# Mutating a nanobody against an integrase DNA-binding domain

The target is an integrase DNA-binding domain-containing protein from Pseudomonadota.

Target sequence: MMVPPMALTDLKVKNLKPKGKPYKVSDFDGLFVSVQPNGSKLFRFKYRLNGKEGLLSFGKYPAVSLLKVR

Starting nanobody, numbered sequentially along the chain: QVQLVESGGGVVQTGDSLMLSCTVSGHTSSIYAMGWFRQTPRKQREFVAAIRVSNDVTIYGNSVKGRFTVSRDNAKNMVYLRMNSLKPEDTAVYFCAVSRGRGFRPFQESVYDYWGQGTQVTVSS

Predicted complex (target, then binder):
């Protein structure tokens, strides 16, 4: 796998802190973590297929790990 | 070397269901994604459905979403396509394919390294 300049690590995901609003932290190629105000960290993947945008939910950290979603 | 054999194709009527199977054999330990594509004589091969091996996340082509289900049996190295509410527009040769490459876009043909020979599905009106 090529190393993107903004790639997440398991340590980075573990250390993401909640803020007053939901926020996203990108990994690679449309994968991101959505961090909720309550501290939940949700893996999501945004893509386009035939001109339509789609969004997949890959599950919640730490029950679903960064390695498993990649 | 990986070998793929599709089965379960045939002639059915509009509204019927059909399940396709794909047996994957050979050096299967590094397969990342398994997918289904279909081809009609006049069109480019169209993405149907795929499943990621690491987490069983599925993705569907827009024309089949809600009607088709992709699944797999890890112990048997098989991938399946359940096709419900079939329409004449679903008539095609269906191919299974597998990818050893990591990536999030299993709907792109170019990421697949091994392909089956295909099985014909014909849906009569």
């Amino acid at each position: 796998m090529m190393v993107p300049p903004m790639a997440l690590t398991d340590l980075k995901v573990k250390n993401l802190k909640p803020k007053g609003k939901p926020y996203k932290v990108s990994d690679f190629d449309g994968l991101f973590v959505s961090v909720q105000p309550n501290g939940s960290k949700l893996f999501r993947f945004k893509y386009r297929l035939n001109g339509k945008e789609g969004l997949l939910s890959f599950g919640k950290y730490p029950a679903v790990s960064l390695l498993k979603v990649r | 070397q990986v070998q793929l054999v599709e089965s379960g194709g045939g002639v059915v009527q509009t509204g019927d269901s059909l399940m396709l199977s794909c047996t994957v054999s050979g050096h299967t330990s590094s397969i990342y994604a398994m997918g289904w594509f279909r081809q009609t004589p006049r069109k480019q091969r169209e993405f149907v459905a795929a499943i990621r091996v690491s987490n069983d996340v599925t993705i569907y082509g827009n024309s089949v979403k809600g009607r088709f289900t992709v699944s797999r049996d890890n112990a048997k190295n098989m991938v399946y396509l359940r096709m419900n509410s079939l329409k004449p527009e679903d008539t095609a040769v269906y191919f299974c394919a597998v990818s050893r490459g990591r990536g999030f876009r299993p709907f792109q043909e170019s990421v697949y390294d091994y392909w089956g020979q295909g099985t014909q599905v014909t849906v009569s009106s």

All structures and outcomes here are computed predictions, untested in the laboratory.

## Trial 1

What follows from mutating phenylalanine 104 to glutamate and arginine 105 to phenylalanine in the nanobody's CDR3 loop?

Prediction: The variant is a poorer predicted binder than the starting design, which remains the current lead. Neither docks reliably, so contacts cannot explain the difference.

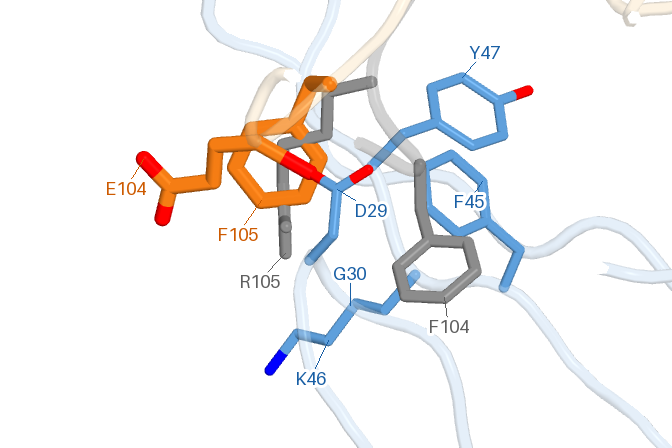
Phenylalanine 104 to glutamate and arginine 105 to phenylalanine near target Asp29 and Phe45, with old side chains gray, new ones orange and target residues blue. In every panel, a dashed line is a polar contact in that particular model; the discussion ignores those that don't recur across predictions.

## Trial 2

What about arginine 52 to glutamine in CDR2, with phenylalanine 104 to lysine?

Prediction: This is a poorer predicted binder and is dropped. Position 104 trades a ring for a charge, but the placement stays uncertain.

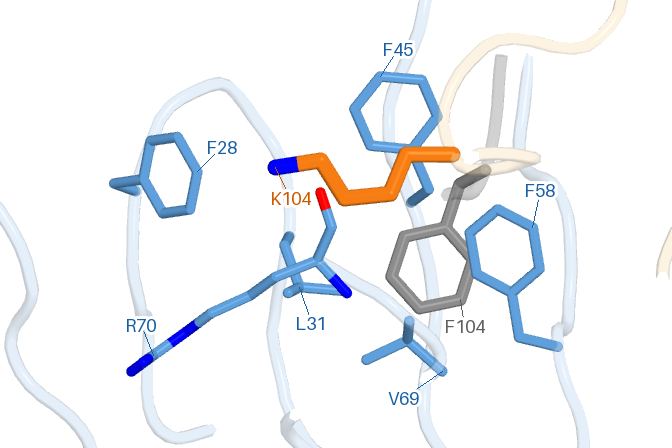
Phenylalanine 104 to lysine, with target Phe28, Phe45 and Phe58.

## Trial 3

How does valine 57 to leucine in CDR2 fare?

Prediction: The longer side chain makes a poorer predicted binder, with no dependable contacts to explain why. Val57 stays.

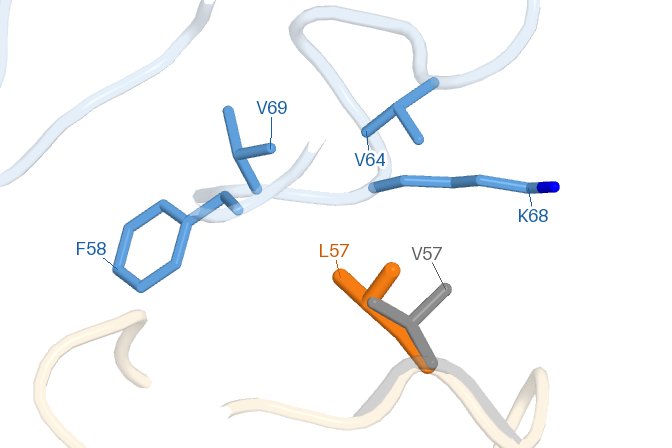
Valine 57 to leucine, with target Phe58 and Val64.

## Trial 4

What comes of isoleucine 59 to phenylalanine in CDR2, with phenylalanine 104 to tyrosine?

Prediction: The pair yields a poorer predicted binder and is discarded. The added ring and hydroxyl leave the docking unresolved.

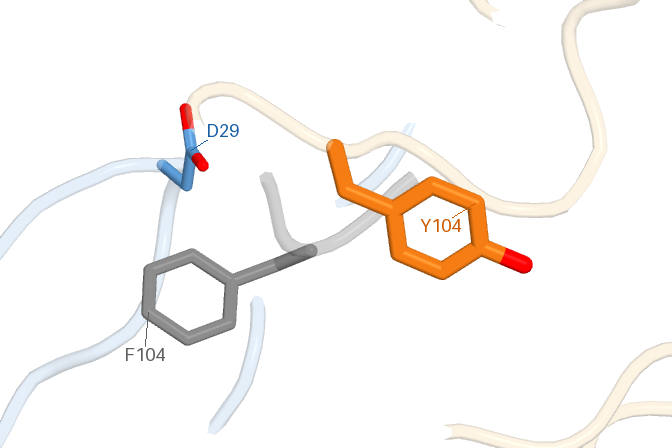
Phenylalanine 104 to tyrosine, with target Asp29.

## Trial 5

What do serine 54 to glutamate and asparagine 55 to glutamine do in CDR2?

Prediction: Predicted binding is about the same, and the current lead stays. These longer polar side chains establish no reliable interface.

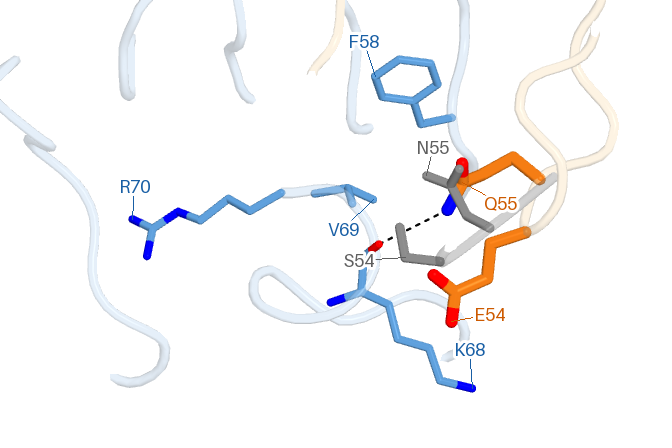
Serine 54 to glutamate and asparagine 55 to glutamine, with target Phe58 and Lys68.

## Trial 6

How do serine 54 to valine and phenylalanine 104 to leucine fare?

Prediction: The result is a better predicted binder and becomes the current lead. A defined complex emerges, with nanobody Val54 against target Lys68 and nanobody Leu104 among the target's strand residues Phe28, Phe45 and Phe58. Leucine plausibly fits between these rings, while valine offers a nonpolar surface, but their contributions cannot be separated.

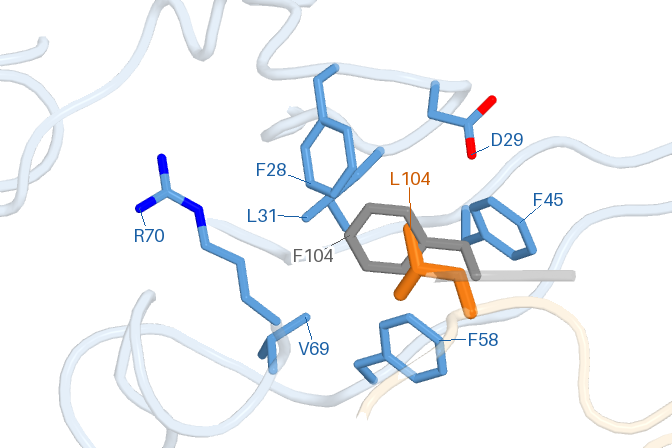
Phenylalanine 104 to leucine, with target Phe28, Phe45 and Phe58.

## Trial 7

What about arginine 102 to aspartate in CDR3, with leucine 104 to serine?

Prediction: This far poorer predicted binder is set aside. In the current lead, Arg102 hydrogen-bonds to the backbone of target Leu67 and Leu104 meets the target's phenylalanines; the variant has no settled position. Small, polar serine probably covers those rings poorly, and the charge reversal may also matter.

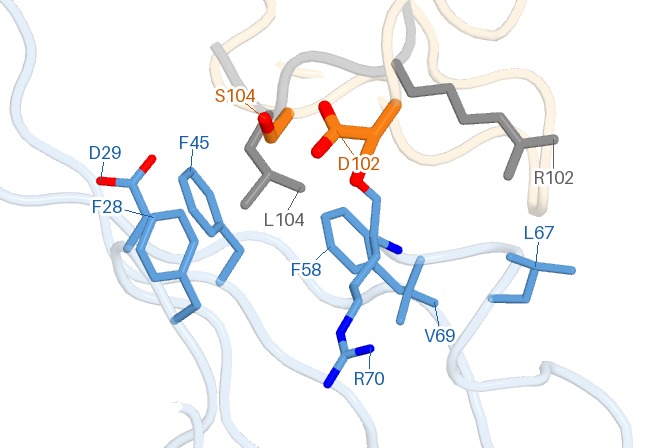
Arginine 102 to aspartate and leucine 104 to serine, with target Phe45, Phe58 and Leu67.

## Trial 8

And arginine 102 to aspartate with leucine 104 to tyrosine?

Prediction: The variant is a poorer predicted binder and is not kept. The same contacts give way to uncertain docking. With Asp102 common to both trials, the milder loss suggests that tyrosine covers the target's hydrophobic patch better than serine.

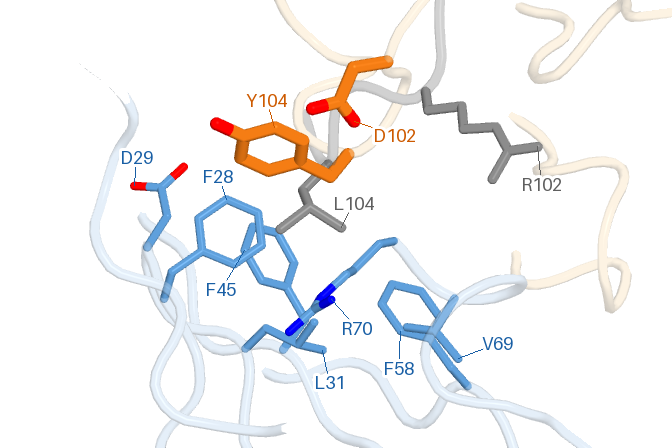
Arginine 102 to aspartate and leucine 104 to tyrosine, with target Phe28, Phe45 and Phe58.

## Trial 9

What results from arginine 102 to tyrosine and arginine 105 to lysine?

Prediction: A better predicted binder results and takes over as the current lead. Position 102 exchanges its hydrogen bond for packing against target Leu67 and Arg70. Lys105 preserves arginine's salt bridge to target Asp29 and contact with Phe45, though not its hydrogen bond to the Asp29 backbone.

Elsewhere, nanobody Arg52 gains a hydrogen bond to the target's Lys68 backbone, Val54 reaches target Phe58, and Leu104 shifts from target Phe58 to Leu31. The benefit may lie in this broader resettling.

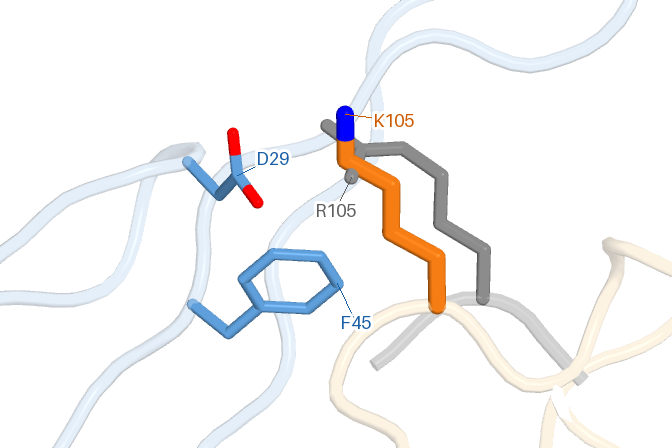
Arginine 105 to lysine, with target Asp29 and Phe45.

## Trial 10

How do tyrosine 102 to proline and leucine 104 to tyrosine fare?

Prediction: They make a poorer predicted binder, so the current lead stands. Pro102 loses target Leu67 and only grazes Arg70. Whereas Leu104 meets target Asp29, Leu31 and Phe45, Tyr104 lies against Phe28 and Arg70. The ring may be too bulky for leucine's niche, though proline could also distort the loop.

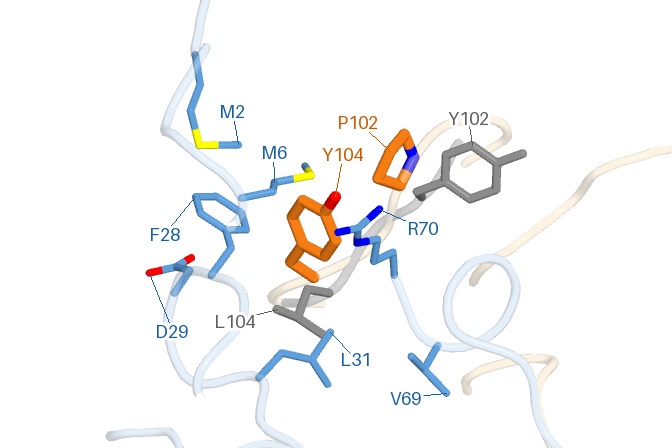
Tyrosine 102 to proline and leucine 104 to tyrosine, with target Phe28, Leu31 and Arg70.

## Trial 11

What follows from tyrosine 32 to tryptophan in CDR1 and glycine 103 to proline in CDR3?

Prediction: The design is a far poorer predicted binder and is dropped. Before, nanobody Tyr32 brushes target Leu67 and Gly103 forms a main-chain hydrogen bond with the Arg70 backbone; afterward, docking is uncertain. Proline lacks a backbone NH and restricts bending, which could break that bond, although tryptophan's bulk may contribute.

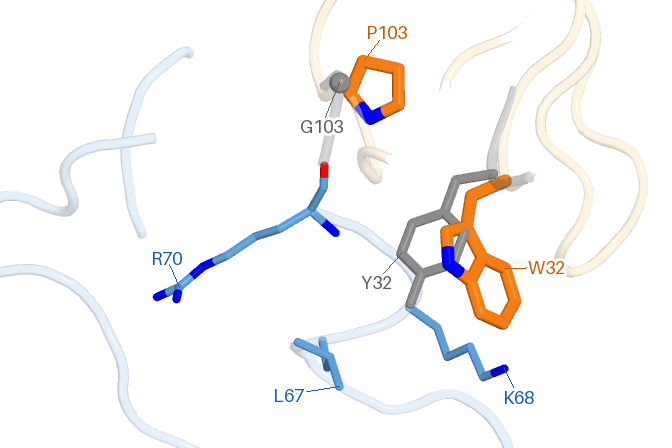
Tyrosine 32 to tryptophan and glycine 103 to proline, with target Leu67 and Arg70.

## Trial 12

What does arginine 52 to tyrosine do alone?

Prediction: It gives a better predicted binder, the new current lead. Arg52 touches target Phe58 and hydrogen-bonds to the Lys68 and Val69 backbones. Tyr52 gives up those bonds and rests on Leu56 and Phe58, suggesting that a ring suits this nonpolar strand surface.

Nanobody Tyr32 also gains target Val69, and Leu104 trades target Leu31 for Phe58. Nanobody Asn62 loses its hydrogen bond to the target's Leu49 backbone.

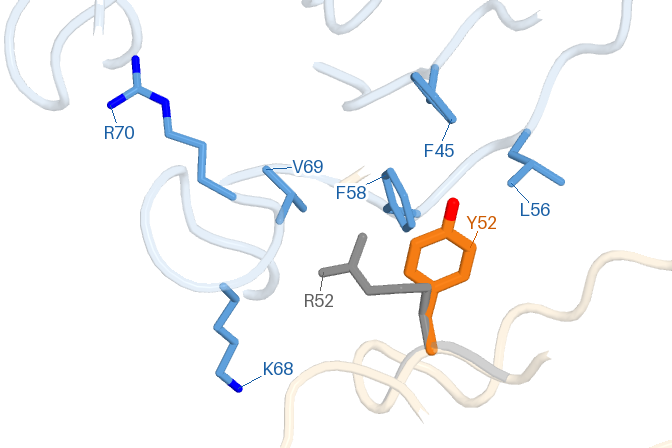
Arginine 52 to tyrosine, with target Leu56, Phe58, Lys68 and Val69.

## Trial 13

What about threonine 58 to asparagine and isoleucine 59 to methionine in CDR2?

Prediction: This is a far poorer predicted binder and goes no further. In the current lead, Thr58 skims target Leu56 and Ile59 sits against Tyr47; the variant cannot be placed reliably. Both mutations remove beta-branched side chains, which may help hold this nanobody strand in shape.

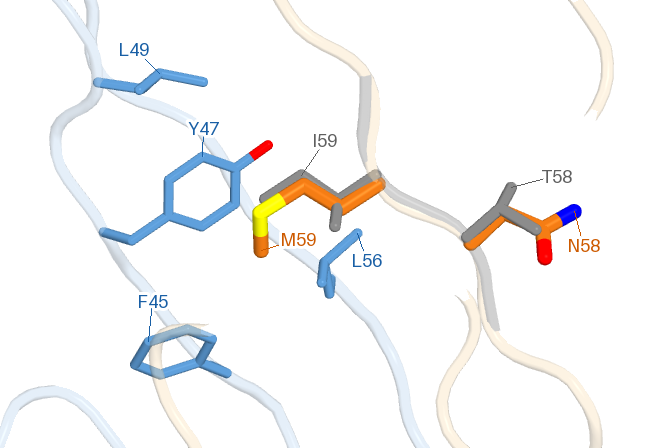
Threonine 58 to asparagine and isoleucine 59 to methionine, with target Tyr47 and Leu56.

## Trial 14

How do tyrosine 52 to phenylalanine and tyrosine 102 to lysine compare?

Prediction: The variant is a comparable predicted binder, leaving the current lead in place. Phe52 keeps target Leu56 and Phe58, so the hydroxyl appears dispensable. Tyr102 by now only grazes target Val3 and Arg70, and Lys102 makes no lasting contact. Nanobody Leu104 loses target Phe58.

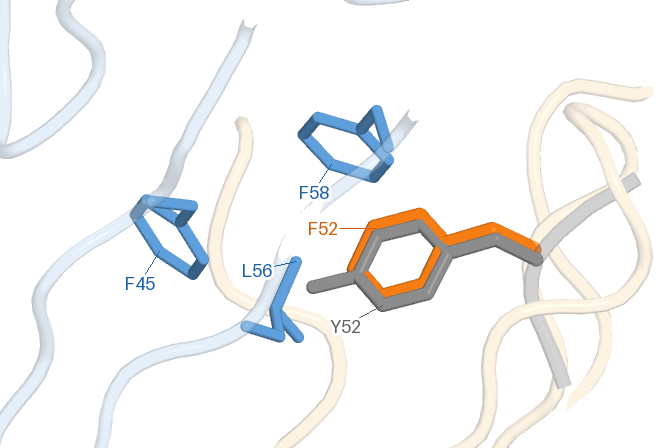
Tyrosine 52 to phenylalanine, with target Leu56 and Phe58.

## Trial 15

What comes of asparagine 55 to serine, with phenylalanine 107 to leucine in CDR3?

Prediction: A far poorer predicted binder emerges and is discarded. Nanobody Asn55 hydrogen-bonds to the target's Phe58 backbone and Phe107 lies against target Tyr47 and Leu49, whereas the variant has no dependable placement. Serine may be too short for that bond, or leucine too small to replace the ring.

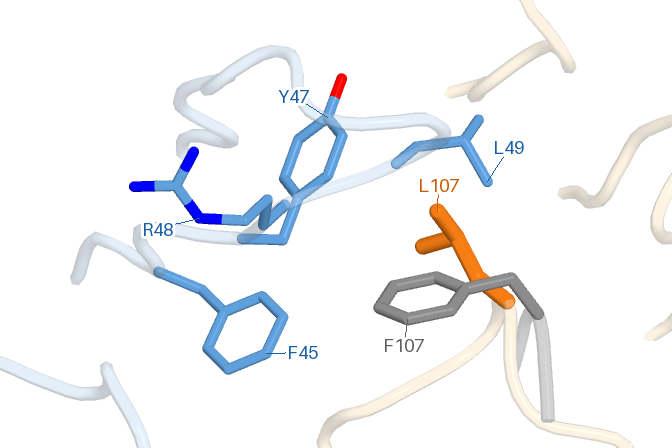
Phenylalanine 107 to leucine, with target Tyr47 and Leu49.

## Trial 16

What do tyrosine 102 to arginine and proline 106 to isoleucine do in CDR3?

Prediction: Together they make a better predicted binder, which becomes the current lead. Arg102 gives up tyrosine's faint contacts, and neither proline nor isoleucine at 106 touches the target consistently. Nanobody Leu104 regains target Leu31, while Lys105 loses Phe45. The contacts do not clearly explain the gain; a change in loop shape is possible.

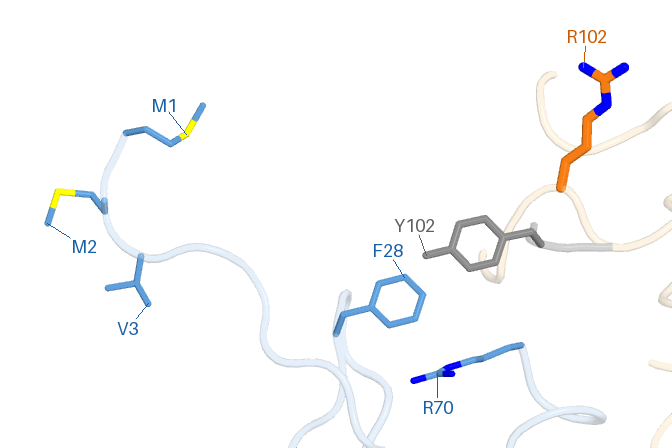
Tyrosine 102 to arginine, with target Val3 and Arg70.

## What does this target want from a binder?

The best design comes from trial 16 and is a far better predicted binder than the start, with a confidently modelled interface. It carries Tyr52, Val54, Leu104, Lys105 and Ile106, with the original Arg102 restored.

Final sequence: QVQLVESGGGVVQTGDSLMLSCTVSGHTSSIYAMGWFRQTPRKQREFVAAIYVVNDVTIYGNSVKGRFTVSRDNAKNMVYLRMNSLKPEDTAVYFCAVSRGRGLKIFQESVYDYWGQGTQVTVSS

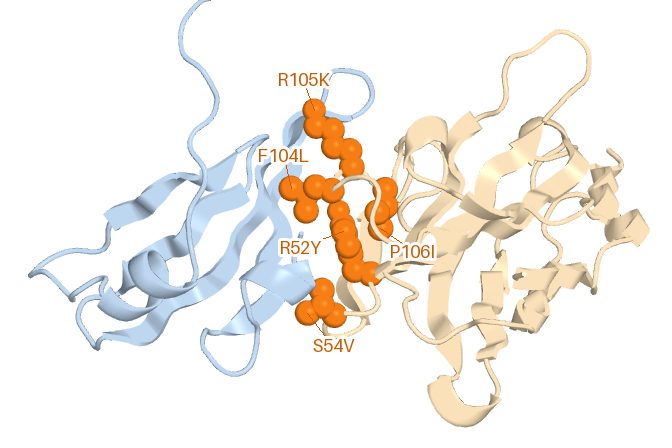
The final complex, with the target pale blue, the nanobody pale orange and side chains differing from the start as orange spheres.

The predictions favor hydrophobic coverage of the target's strands. Nanobody position 104 suits leucine, against target Leu31, Phe45 and Phe58. An aromatic ring at 52 and valines at 54 and 57 also gather around target Phe58. Nanobody Ile59, Phe107 and framework Phe47 cover the patch formed by target Tyr47 and Leu49.

Polar contacts complete the interface: a positive side chain at nanobody 105 pairs with target Asp29, while nanobody Tyr32, Asn55 and Asn62 hydrogen-bond to the backbones of target Val69, Phe58 and Leu49, respectively.

The predictions disfavor leucine at nanobody 57. With less certainty, because the mutations come in pairs, they discourage charged, small polar or aromatic residues at 104, aspartate or proline at 102, tryptophan at 32, proline at 103, loss of beta-branching at 58 and 59, and smaller side chains at 55 and 107.